# A nanobody against Campylobacter RepL

The target was a plasmid replication protein RepL domain-containing protein from Campylobacter.

Target sequence: MDKHNFKFNTLTKLFKKILGEKKTLIMELLVENMDENYLVKYTIKEICDELEVSKPTVIQTFKLLEEKAVLTKIKNGLYKLNLSDEL

Starting nanobody, numbered sequentially rather than by an antibody scheme: EVQLVESGGGLVKPGGSLRLSCAASGFLVSLQIMAWFRQAPGKEREFVSKIKVSGSTYYADSVKGRFTISRDNAKNSLYLQMNSLRAEDTAVYYCARLPISEADPTVIWGQGTLVTVSS

All structures and binding changes described here were computational predictions, not laboratory observations.

## CDR1 and CDR3 around target N33 and E50

The first candidate carried Q32→S + I33→N in the binder's CDR1, and its predicted association with the target improved greatly. Serine gave up the glutamine's hydrogen bond to target N33, while asparagine kept the isoleucine's packing against target E50 and added a hydrogen bond. An amide plausibly suited that carboxylate better than a hydrocarbon did, though this pair alone could not assign credit. Both substitutions entered the working design.

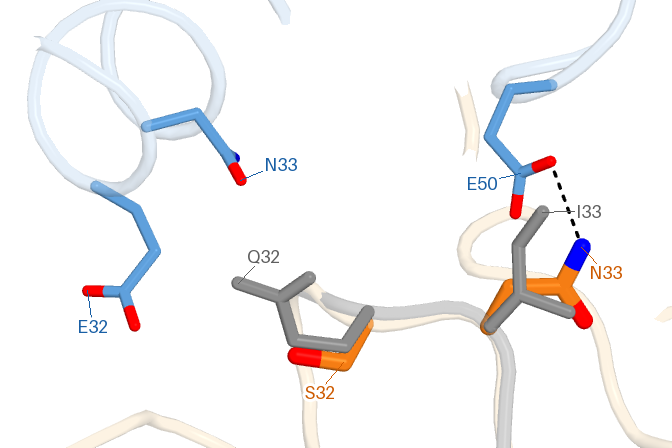
Q32→S + I33→N near target E32, N33 and E50, with old side chains gray, new ones orange and target residues blue. In every panel, a dashed line is a polar contact in that particular model; the text follows the consensus of the predictions, so the two can differ.

D104→Q, in CDR3, amounted to a neutral substitution for predicted binding. Aspartate had made no lasting contact; glutamine rested against target K41, apparently to little benefit. The working design kept D104.

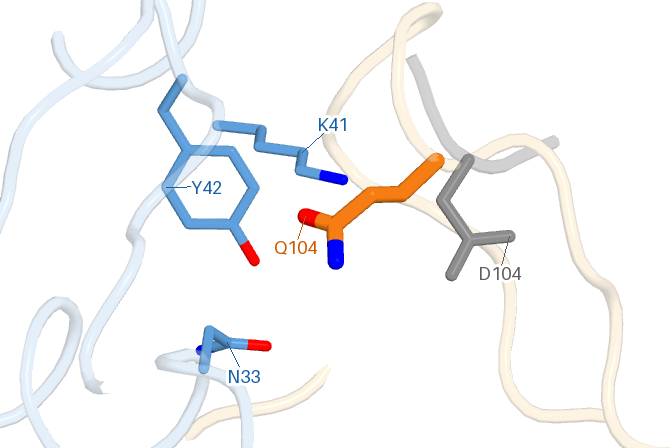
D104→Q beside target N33, K41 and Y42.

L28→A + I100→Y made a looser binder than the working design, by prediction, and was dropped. In CDR1, alanine kept the backbone hydrogen bond to target E32 but lost leucine's packing. In CDR3, tyrosine retained isoleucine's contacts with target Y42 and E50, reached L29 and N33, and hydrogen-bonded to the latter. A broader footprint thus guaranteed no gain.

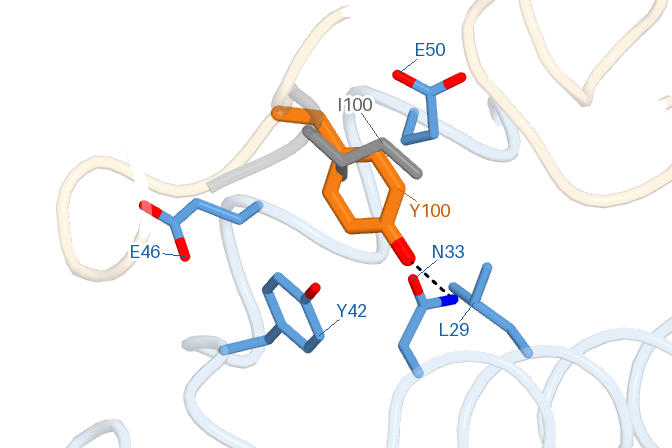
I100→Y among target L29, N33, Y42, E46 and E50.

Put simply, the binder with N33→Q + S101→Y was expected to stick less tightly. Glutamine preserved the packing and hydrogen bond with target E50. Tyrosine lay against target N33, Y42 and E46 but forfeited serine's hydrogen bonds to E46 and the K41 backbone. That loss may have mattered, although binder A103 gained packing against K41. Neither substitution was kept.

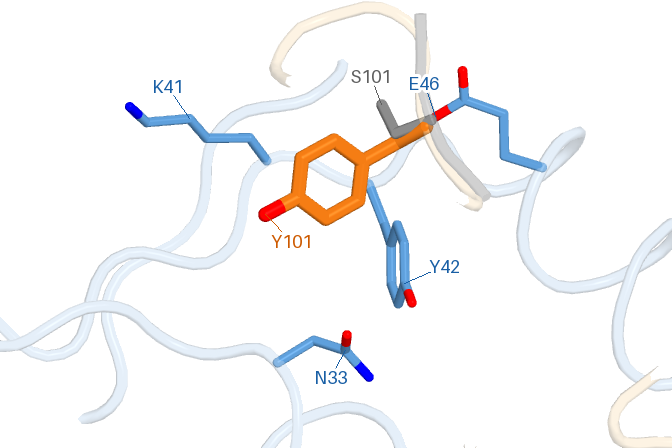
S101→Y beside target N33, K41, Y42 and E46.

Given L28→Y + L31→K, the nanobody was predicted to bind far worse. Both CDR1 leucines had leaned on a target helix, L28 at E32 and L31 at E28 and E32. Lysine might seem a natural partner for those glutamates, but the candidate could not be placed reliably, leaving its contacts unknown.

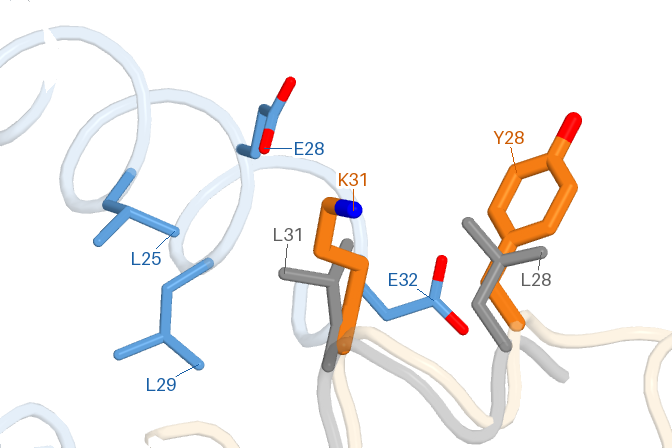
L28→Y + L31→K near target L25, E28, L29 and E32.

With F27→R, the modelled association seemed to hold. Phenylalanine had only grazed target E32, whereas arginine donated a hydrogen bond to its backbone. Such a peripheral bond may merely have replaced one to water, and F27 stayed.

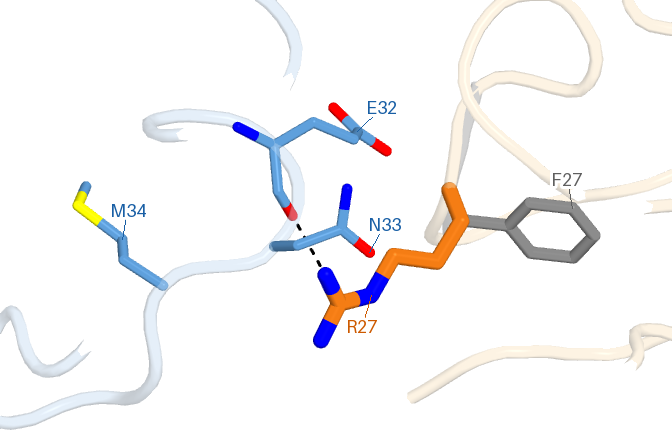
F27→R beside target E32, N33 and M34.

## The three loops along the acidic surface

S54→D + S56→D, in CDR2, represented a large downgrade to predicted binding. Both serines had hydrogen-bonded to target E52, and S54 had also packed against L51 and E52 and formed a backbone-to-backbone hydrogen bond with E50. No dependable arrangement emerged for the candidate, but repulsion between the new carboxylates and this acidic stretch was a reasonable inference.

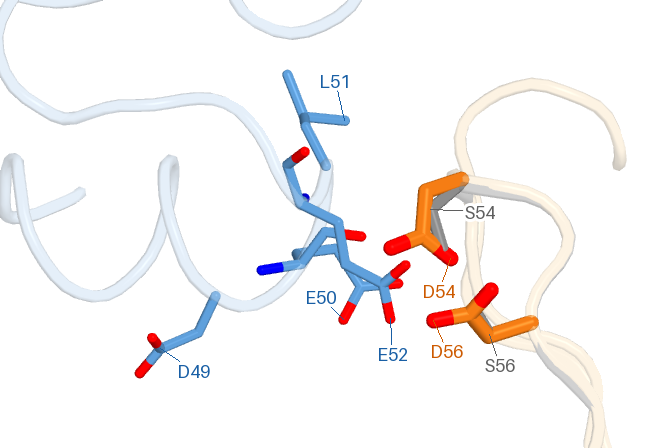
S54→D + S56→D overlaid on the working design's pose, with target D49, E50, L51 and E52.

L28→Y + I100→R yielded what was computed to be a much looser binder. Leucine had contacted target E32, and isoleucine Y42 and E50; where their replacements sat was uncertain. Both candidates containing Y28 had now fared badly, but each carried a second substitution, so the tyrosine could not be blamed alone.

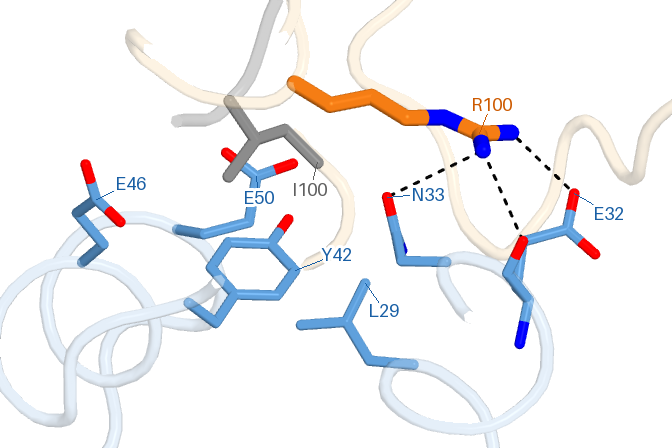
I100→R among target L29, E32, N33, Y42, E46 and E50.

In short, N33→I made the binder stick far less tightly in the prediction. The restored isoleucine still touched target E50 but could not hydrogen-bond to it, and binder S54 lost its backbone bond to E50 as well. Because S32 remained, this reversal isolated position 33, suggesting that asparagine had driven the first candidate's gain. The working design retained it.

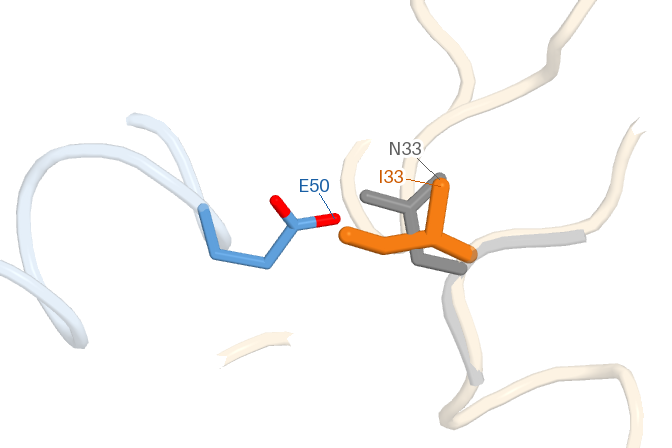
Binder N33→I beside target E50.

If L31→K + A103→Y was introduced, much worse binding was expected. L31 had packed against target E28 and E32, while A103, in CDR3, had scarcely reached K41. No trustworthy complex was obtained. A second poor result involving K31 hinted that leucine's packing was worth more than added charge, although lysine was never tested alone.

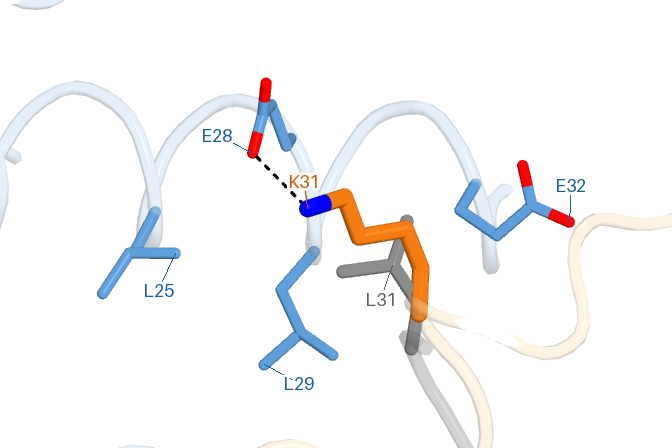
L31→K near target L25, E28, L29 and E32.

With V53→K + R97→E, the predicted association deteriorated sharply. In CDR2, V53 had nestled against target E50 and L51, its backbone bonded to E50; in CDR3, R97 had hydrogen-bonded to target N33. The new geometry was unresolved. Losing a compact hydrophobic group or adding an acid near an acidic surface could each have contributed.

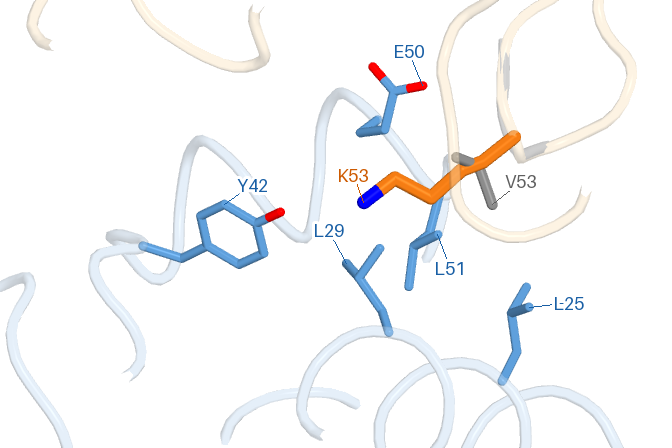
V53→K overlaid on the working design's pose, with target L25, L29, Y42, E50 and L51.

S54→A + I100→K counted as a major downgrade to computed binding, again with no reliable placement. Alanine lacked the hydroxyl with which serine could bond to target E52, and lysine replaced a branched hydrophobic side chain that had lain against target Y42 and E50. Their effects could not be separated, and the working design stood.

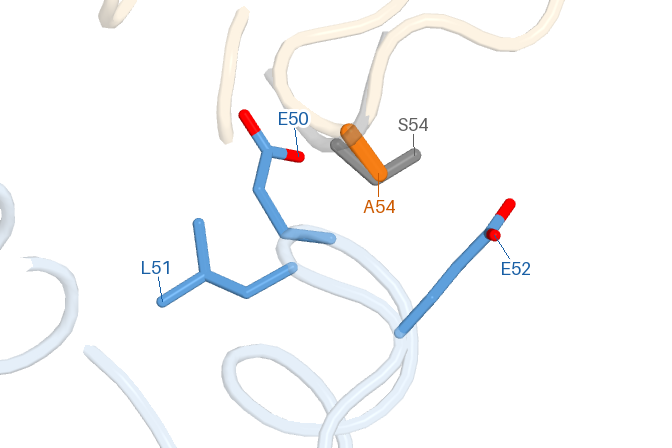
S54→A beside target E50, L51 and E52.

## Around target E28, E32 and N33

L28→R left the modelled binder neither tighter nor looser. Arginine kept leucine's backbone hydrogen bond and packing at target E32 and added salt bridges to E28 and E32. The cost of stripping water from these charges may have cancelled their attraction. L28 was retained.

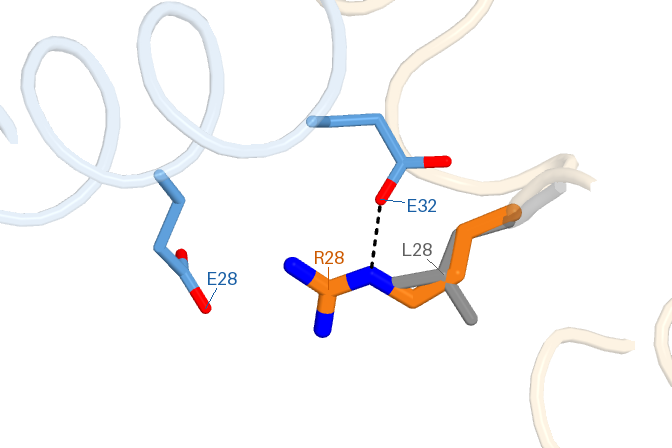
L28→R beside target E28 and E32.

Simply put, R97→H was predicted to leave the binder sticking much as before. Arginine's hydrogen bond to target N33 disappeared and histidine found no steady partner, so that bond appeared dispensable. The substitution was not adopted.

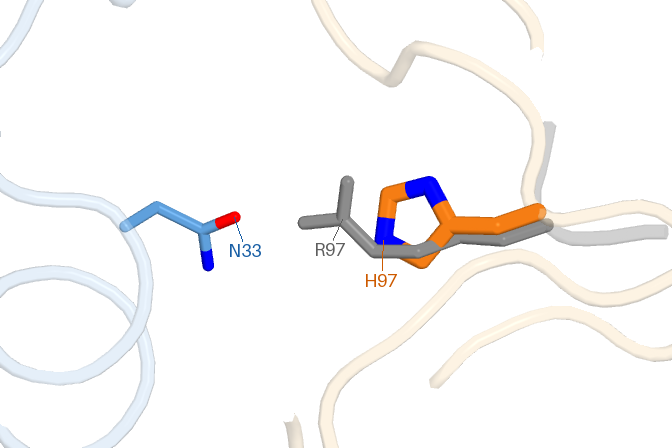
R97→H near target N33.

## Target E50 and the CDR1 flank

Once N33→R was made, the nanobody was predicted to bind better. Arginine continued to pack against target E50 and replaced asparagine's neutral hydrogen bond with a salt bridge. Charge may have paid here, unlike at position 28, because binder V53 and I100 also lay against this glutamate and could partly shield the pair from water. This candidate became the working design.

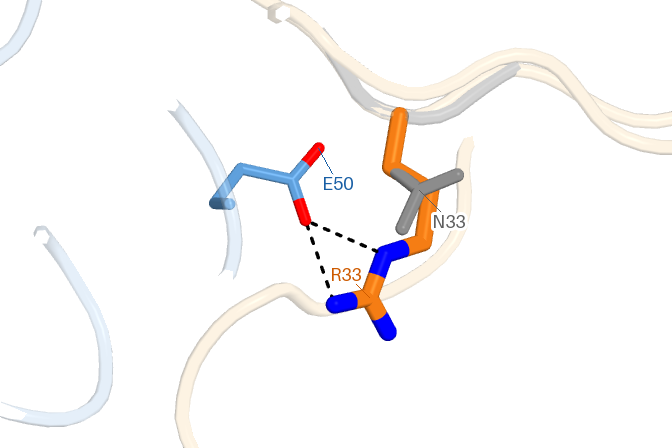
Binder N33→R beside target E50.

With R33→S + E102→P, the computed association deteriorated. The short serine lost the salt bridge and hardly reached target E50. Proline, which has no backbone amide hydrogen, lost the backbone bond that E102 had made to target E46 and only brushed that residue. Either loss could have explained the decline.

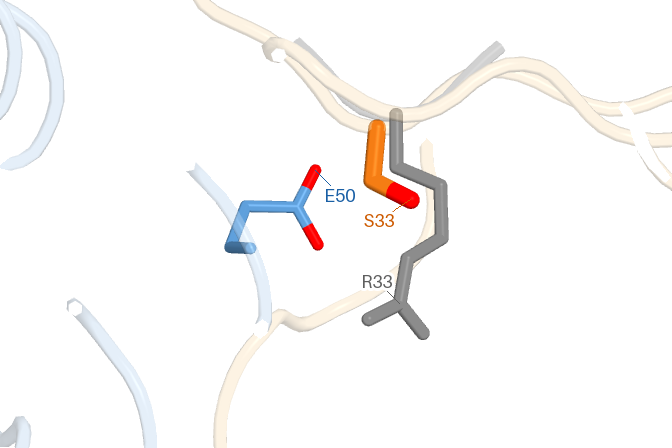
R33→S beside target E50.

L28→T + V53→Q amounted to a steep downgrade in predicted binding. Threonine kept the backbone bond to target E32 but traded packing for another hydrogen bond. Glutamine preserved valine's contacts with target E50 and L51 and extended to L29. Elsewhere, binder R97 gained a hydrogen bond to target N33, while S54 lost its backbone bond to E50. The same loss had accompanied N33→I, suggesting that the seating of CDR2 mattered more than extra contacts.

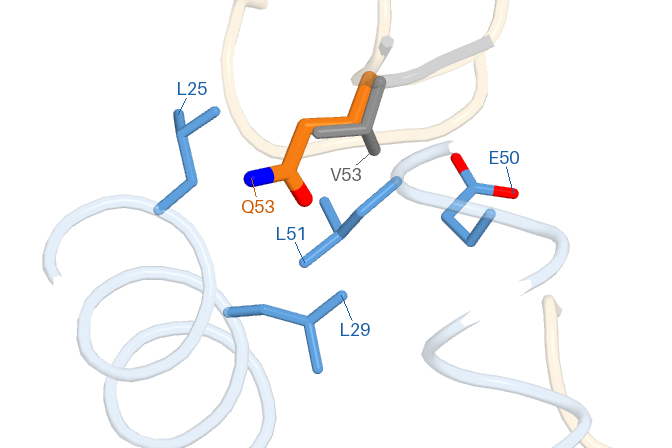
V53→Q among target L25, L29, E50 and L51.

R33→K gave a binder expected to be neither tighter nor looser than the working design. Lysine reproduced the packing and salt bridge at target E50, and binder R97 picked up a hydrogen bond to target N33. A long, positive side chain seemed sufficient, whichever group carried the charge. R33 stayed.

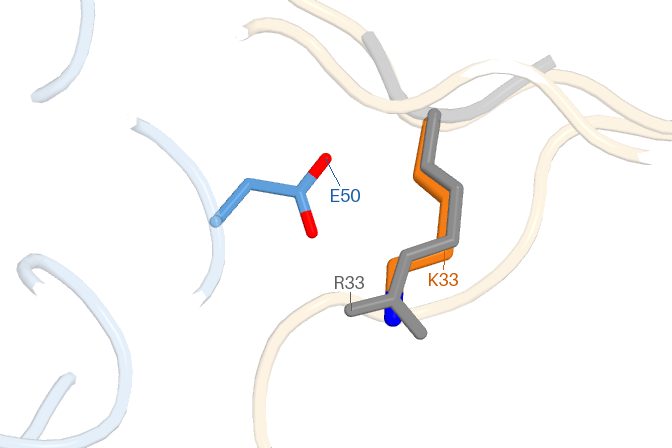
R33→K beside target E50.

In plain terms, F27→L left the modelled binder sticking about as before. Leucine, like phenylalanine, only skimmed target E32, consistent with a position that contributed little to recognition. F27 was kept.

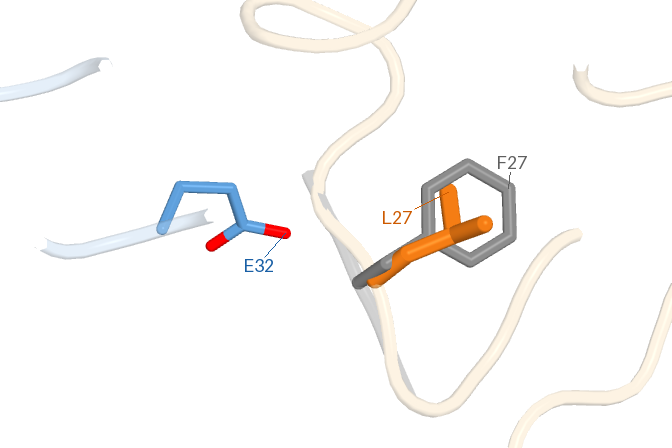
F27→L near target E32.

## The interface as a whole

The best design overall carried Q32→S + I33→R relative to the starting nanobody. It was predicted to bind far better, with a confidently modelled interface.

Final sequence: EVQLVESGGGLVKPGGSLRLSCAASGFLVSLSRMAWFRQAPGKEREFVSKIKVSGSTYYADSVKGRFTISRDNAKNSLYLQMNSLRAEDTAVYYCARLPISEADPTVIWGQGTLVTVSS

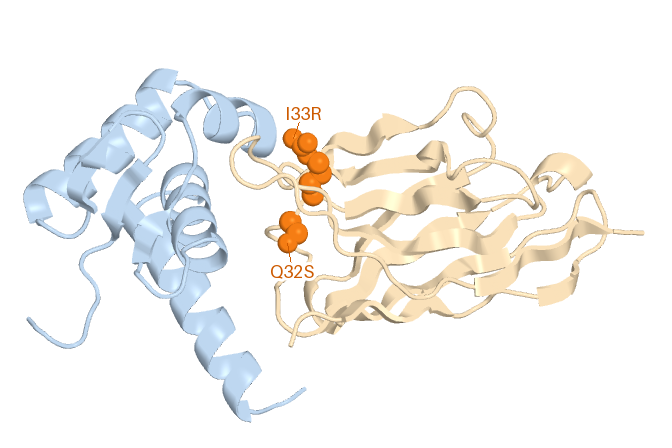
The final complex, with the target pale blue, the binder pale orange and the side chains from Q32→S + I33→R as orange spheres.

The predictions favored a binder organized around target E50. At binder position 33, arginine or lysine served best, asparagine less well and isoleucine poorly. Evidence for the rest of the interface came mostly from paired substitutions and was less certain. It favored keeping compact V53 and the small hydrogen-bonding S54 and S56 against target E50 to E52, with the S54 backbone bond intact. Binder K52, never varied, supplied a salt bridge to target E52.

On either side, the favored design used hydrophobic L28 and L31 against the target helix bearing E28 and E32, with arginine also acceptable at binder position 28, and I100 against target Y42 and E50. Binder S101 and the E102 backbone provided hydrogen bonds to target E46. Binder positions 27, 97 and 104 tolerated the single substitutions tried.

The predictions disfavored combinations that put acids or longer side chains into CDR2, bulky or charged residues at 100, tyrosine at 101 or proline at 102. Despite the target's acidity, added positive charge improved predicted binding only at position 33, where it paired directly with E50.